Mutating a minibinder against a bacterial Nudix hydrolase

A tryptophan, set beside a phenylalanine in a helix, is the most distinctive residue of this site on a bacterial Nudix hydrolase domain-containing protein. The binder is a helical minibinder of 72 residues. All structures and binding changes described here come from computer prediction, and none was measured in a laboratory.

Target sequence: MVNKSAGILLFRVNADVAEVLIAHPGGPFWVRKDDGAWSIVKGEFTEAEDPWAAAQREFREEVGIEVPAGNPIELGTVTQRGGKIVTAFGIESDLDVSTAMSNTFEIEWPPKSGKMQSFPEVDRIEWFPVPLARTKLLAAQHPFLDAVEAFVESR

Starting binder sequence: MSEEEVEELYRLVEEDREYFAEVVAEAYGSKSRKLREKLMELGDELLIDIIREVFRQVPEAMERVRRELRRR

Each candidate is made from, and compared with, the parent sequence, meaning the best design so far.

Problem: What does L39A, in the binder's third helix, do?

Solution: It is predicted to weaken binding. Binder L39 rests against that tryptophan, target W30, and alanine is probably too short to cover the ring. The candidate cannot be placed reliably on the target, and the parent sequence stays.

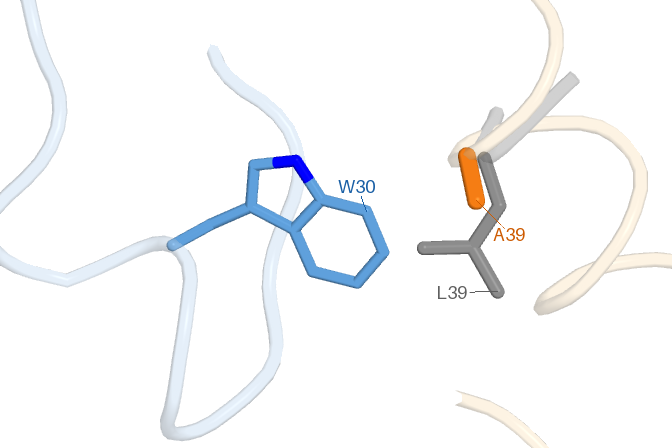
L39A beside target W30, with the old side chain gray, the new one orange and the target's residues blue. Throughout, dashed lines are the polar contacts of just the one model drawn; the text goes by what most predictions agree on, which may be fewer bonds.

Problem: How does the binder fare with L35M in helix 3 and L46V in helix 4?

Solution: The pair is predicted to weaken binding and is dropped. Binder L35 nestles among the target's aromatic F29, W30 and F105, while L46 touches target G36 and A37. Either change of shape could spoil the fit, but no dependable structure emerges and neither mutation is tested alone.

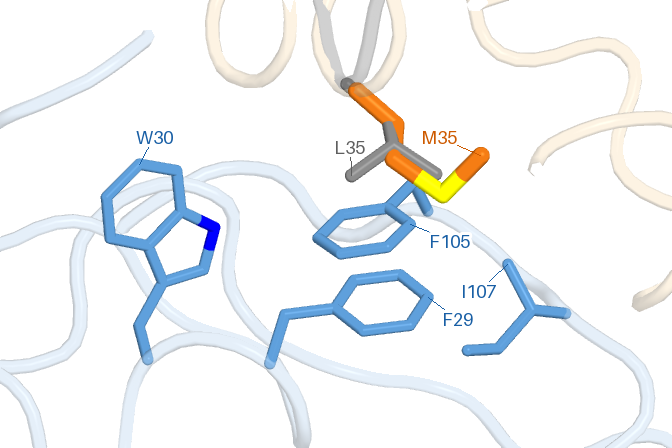
L35M with target F29, W30, F105 and I107.

Problem: What follows from Y28D, in helix 2?

Solution: Weaker binding is predicted, so tyrosine stays. Binder Y28 lies against target F29, I107, W109 and P111, and its backbone hydrogen-bonds to that of target E108. The new contacts are uncertain, but a small, charged aspartate seems ill suited to this nonpolar surface.

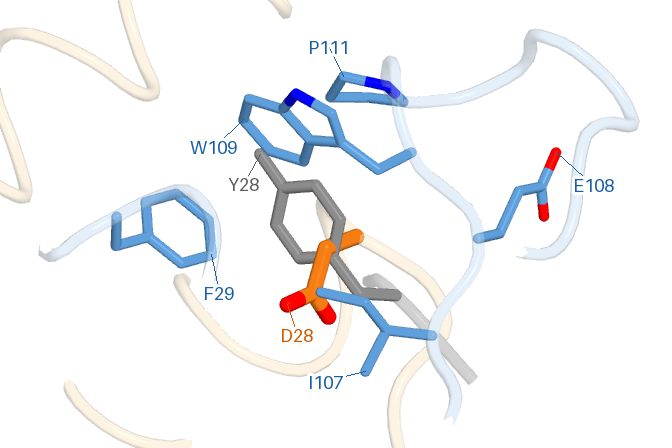
Y28D with target F29, I107, E108, W109 and P111.

Problem: And Y28W, at the same position?

Solution: This too is predicted to weaken binding and is set aside, with no clear binding arrangement. Tryptophan keeps an aromatic ring, so the patch around target F29 and W109 may demand a particular size and shape as well.

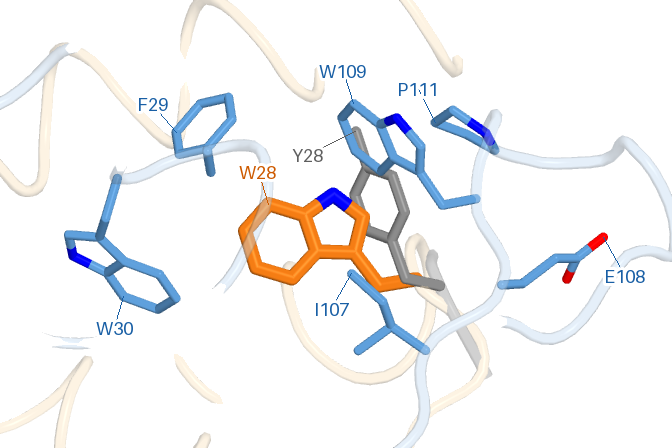
Y28W with target F29, W30, I107, W109 and P111.

Problem: What is the effect of D44W, in helix 4?

Solution: The mutation is predicted to weaken binding and is not kept. Binder D44 forms a salt bridge with target R81. Losing that charge pair is a plausible cause, although where the tryptophan would sit is unresolved.

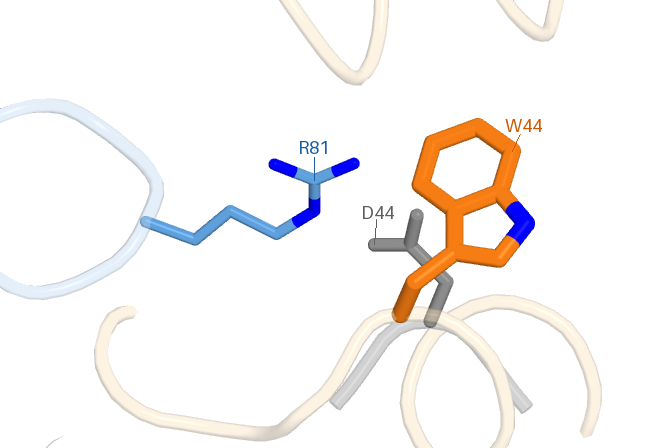
D44W with target R81.

Problem: How does K38E, in helix 3, compare with the parent sequence?

Solution: It is predicted to weaken binding and is discarded. Binder K38 runs along target P25 and W30 and hydrogen-bonds to the backbone of target E121. Glutamate cannot donate that bond and may be repelled by nearby acidic groups, though no trustworthy structure shows this.

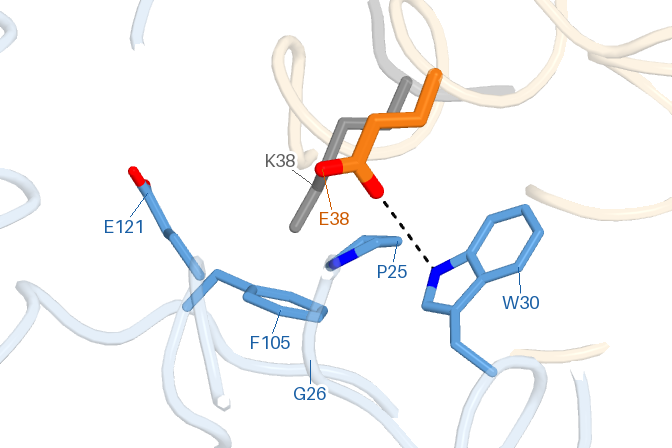
K38E with target P25, W30 and E121.

Problem: What about K38R?

Solution: This mutation is predicted to strengthen binding greatly. Binder R38 keeps the contacts with target P25, W30 and the E121 backbone, and adds a salt bridge to target E62. Arginine's longer reach and broad charged tip probably let it serve these partners at once. The candidate becomes the parent sequence.

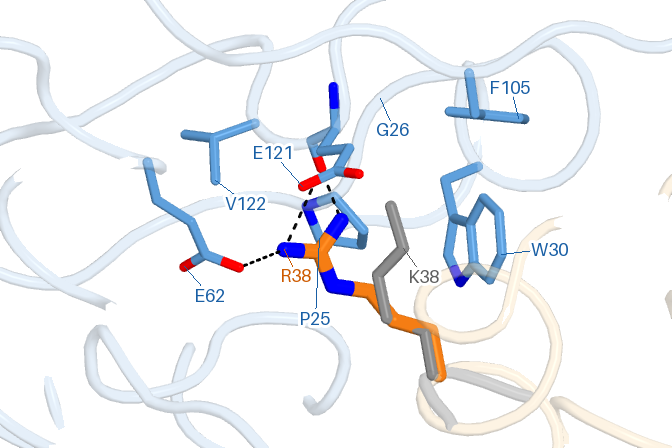
K38R with target P25, W30, E62 and E121.

Problem: What does the same exchange do one turn away, as K34R?

Solution: Here it is predicted to weaken binding greatly, and lysine stays. Binder K34 forms salt bridges with target E58 and E62, hydrogen-bonds to the backbone of target K42 and touches target E121. The arginine version finds no convincing placement, perhaps because this acidic pocket fits only lysine's compact tip.

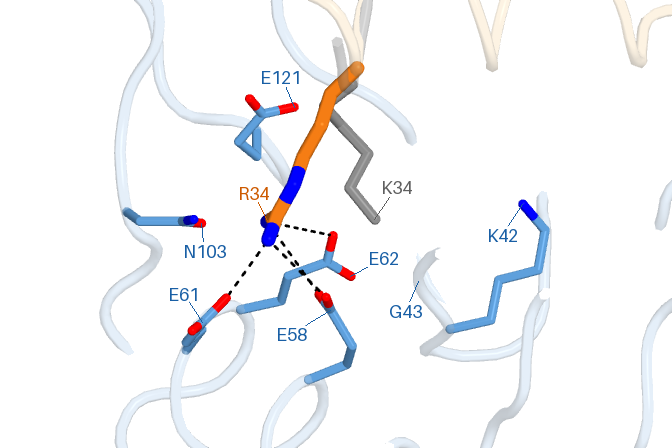
K34R with target K42, E58, E62 and E121.

Problem: How does R17Y, in helix 2, turn out?

Solution: Much weaker binding is predicted, and the candidate is dropped. Binder R17 lies against target R81 despite their shared positive charge, so removing that charge might seem helpful. With the tyrosine's position unsettled, the contacts do not explain the loss.

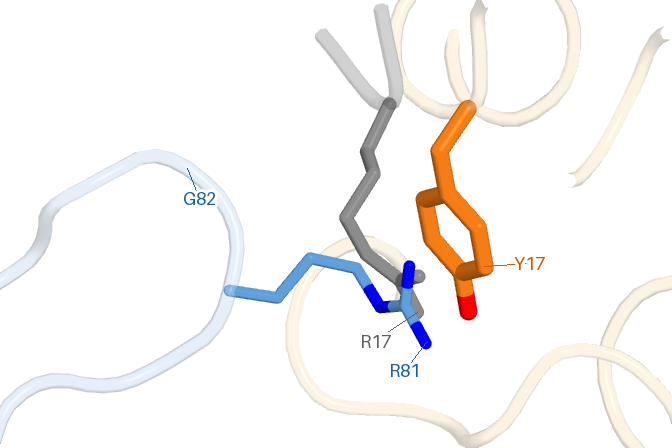
R17Y with target R81 and G82.

Problem: What happens with Y28F, which removes only a hydroxyl group?

Solution: It is predicted to weaken binding sharply, leaving the parent sequence unchanged and giving no reliable complex. Binder Y28 bonds to target E108 through its backbone, which phenylalanine shares, so the known contacts do not show why the hydroxyl matters.

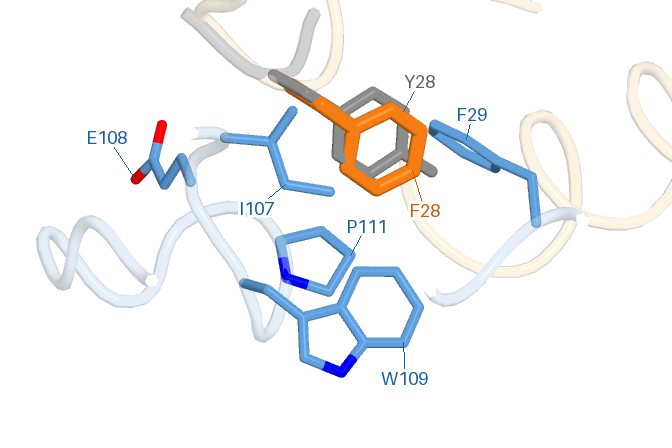
Y28F with target F29, I107, E108, W109 and P111.

Problem: What comes of E14K in helix 1 together with V58F in a loop?

Solution: The pair is predicted to strengthen binding, and both mutations enter the parent sequence. Binder V58 touches target P111, whereas the larger F58 also reaches target K112. Binder E14 has no steady partner, and K14 only grazes target R81. Elsewhere, binder L42 gains contact with target W30 and binder S30 bonds to the target's E106 backbone, while binder V24 leaves target F29. Binder E37 trades target S5 and K42 for the backbone of target E44. The ring's wider packing may help, but neither mutation can be credited alone.

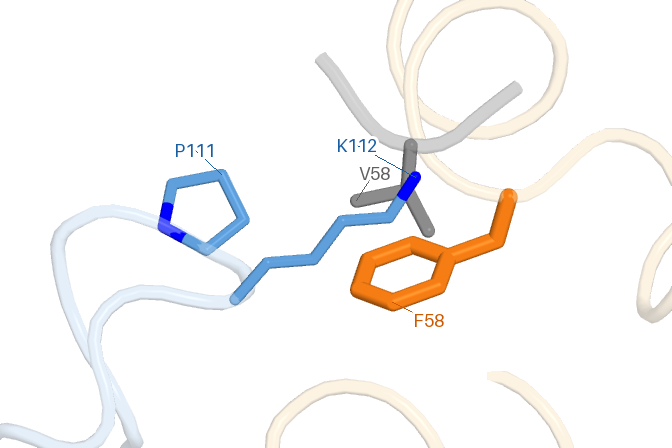
V58F with target P111 and K112.

Problem: How does Y28F fare alongside the loop mutation S32R?

Solution: The combination is predicted to weaken binding greatly and is not carried forward. Binder R32 keeps the serine's contact with target F105 and adds a salt bridge to target E121. However, binder F28 loses target I107, binder L35 loses target F105, and binder S30 loses its hydrogen bond. Given its earlier result, Y28F is a likely contributor.

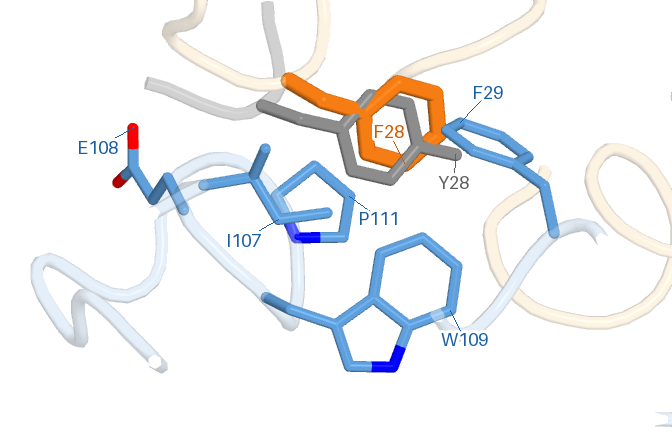
Y28F with target F29, I107, E108, W109 and P111.

Problem: What do L46V and D49N, both in helix 4, do together?

Solution: They are predicted to weaken binding by a wide margin and are dropped. Binder V46 touches target K33 as the leucine does, but neutral N49 gives up the salt bridge from binder D49 to that lysine. The lost charge pair is a plausible cause, though the valine may share the blame.

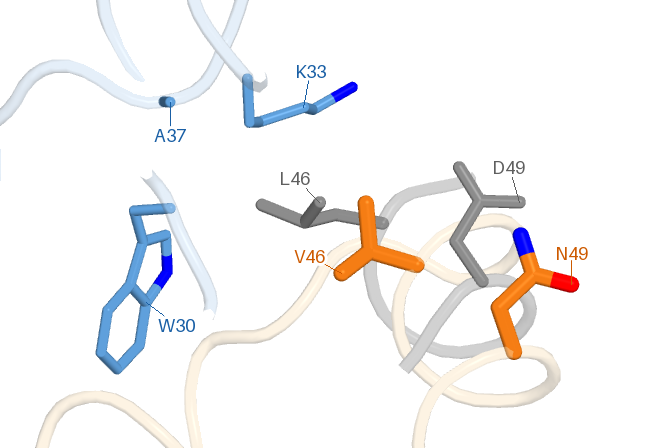
L46V and D49N with target W30, K33 and A37.

Problem: What is the result of combining Y28W with S32N?

Solution: Predicted binding weakens greatly, so the parent sequence stands. Binder W28 still meets target F29, I107 and W109, but loses P111 and the backbone bond to E108. Binder N32 only brushes target F105, which the serine rests against, and binder S30 loses its bond to target E106. The pair seems to loosen the hold on this target strand.

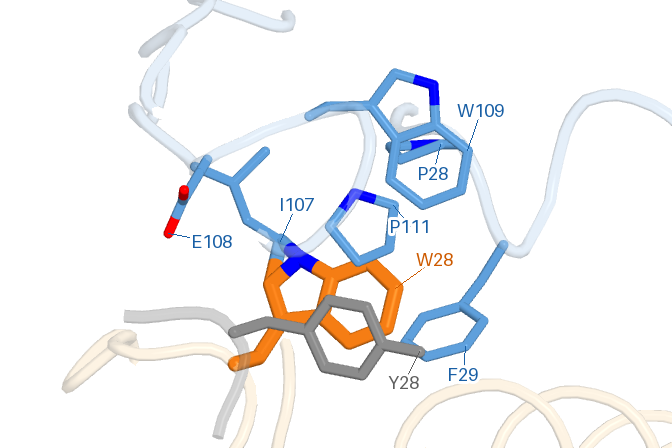
Y28W with target F29, I107, E108, W109 and P111.

Problem: How do I50K in helix 4 and F58W in the following loop affect the design?

Solution: Together they are predicted to weaken binding greatly, and neither is kept. Binder K50 retains the isoleucine's contact with target F29 and adds a hydrogen bond to its backbone, while binder W58 still meets target P111 and K112. Binder L35, however, loses target F105. Placing a charge against an aromatic ring's nonpolar edge could be costly, but the contacts do not settle the cause.

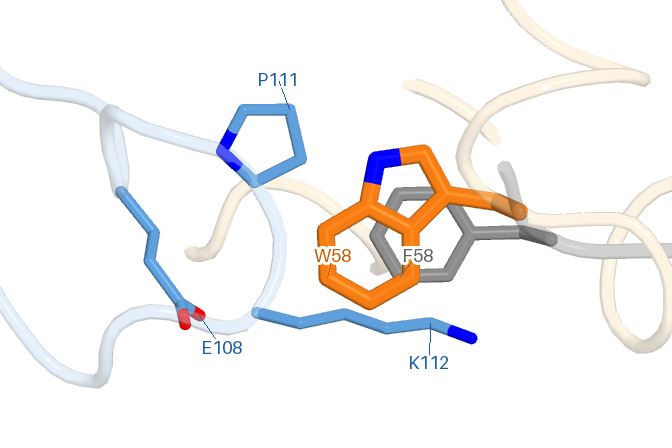
F58W with target E108, P111 and K112.

Problem: What happens with S30D in a loop and D44S in helix 4?

Solution: This candidate is predicted to weaken binding severely and is discarded. Binder D30 lacks the serine's bond to the target's E106 backbone and hardly reaches target I107, while binder S44 loses the salt bridge to target R81. The binder shifts, and its Y28 parts from target I107 and E108. Each mutation appears to remove an anchor, and their shares cannot be separated.

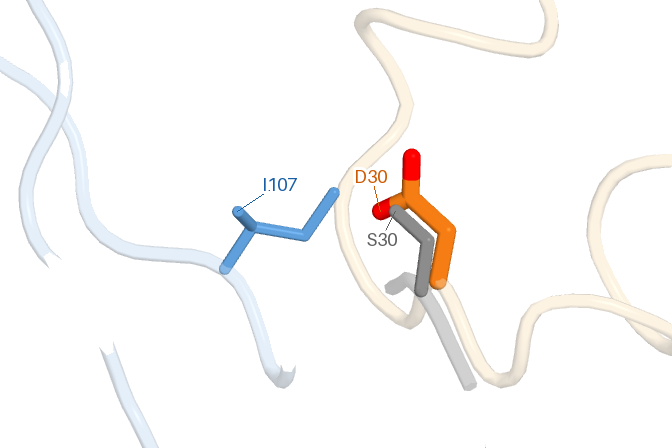
S30D with target I107, the old binder superimposed on the new pose.

Problem: What does L46D, in helix 4, do?

Solution: It is predicted to strengthen binding and is kept. Binder D46 lies against target K33, as the leucine does. A negative charge near that lysine is probably favorable, although no salt bridge between them is modelled. Binder E37 returns from the target's E44 backbone to target S5 and K42, and binder S30 takes over from Y28 in touching target I107.

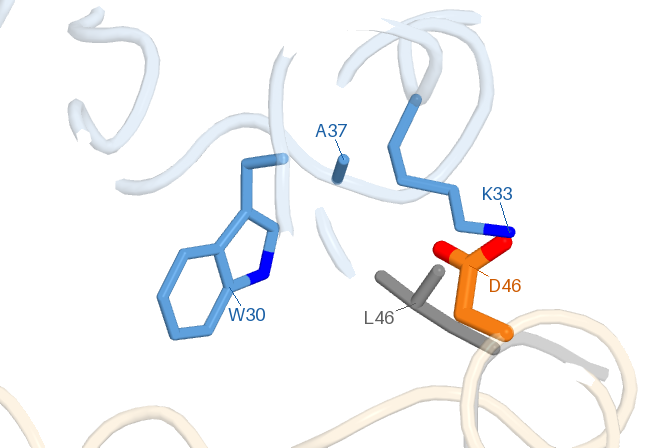
L46D with target W30, K33 and A37.

The best design overall carries E14K, K38R, L46D and V58F, and is predicted to bind much more strongly than the start, with a confidently modelled interface.

Final binder sequence: MSEEEVEELYRLVKEDREYFAEVVAEAYGSKSRKLRERLMELGDEDLIDIIREVFRQFPEAMERVRRELRRR

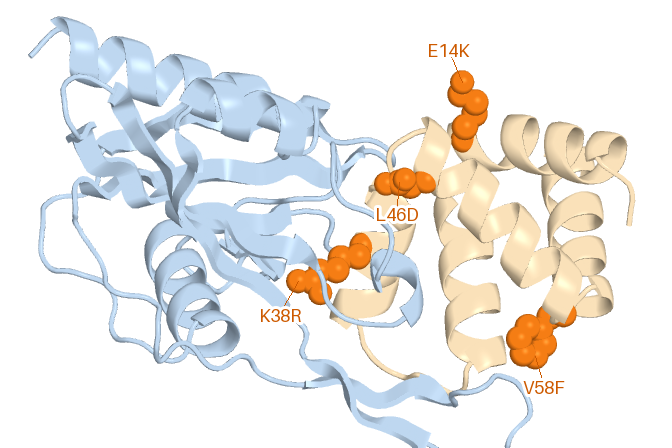
The whole final complex, with the target pale blue, the binder pale orange and the side chains that differ from the start as orange spheres.

What, then, does this target want from a binder? At its acidic pocket, the predictions favor positive side chains of particular shapes: lysine at binder position 34, facing target E58, and arginine at 38, reaching target E62. Over target F29 and W30 they favor nonpolar cover, supplied by binder L35, L39, L42 and I50, of which only L39 is tested alone. Tyrosine is preferred at binder position 28, with serine at 30 helping to hold the target's strand. Phenylalanine at 58 appears to suit target P111 and K112, though its gain comes jointly with E14K.

Along helix 4, the predictions favor aspartates at binder positions 44, 46 and probably 49, facing target R81 and K33. They argue against removing those charges, trimming binder L39 to alanine, making position 38 acidic, putting tyrosine at 17, or assuming that close relatives can stand in for binder Y28 or K34.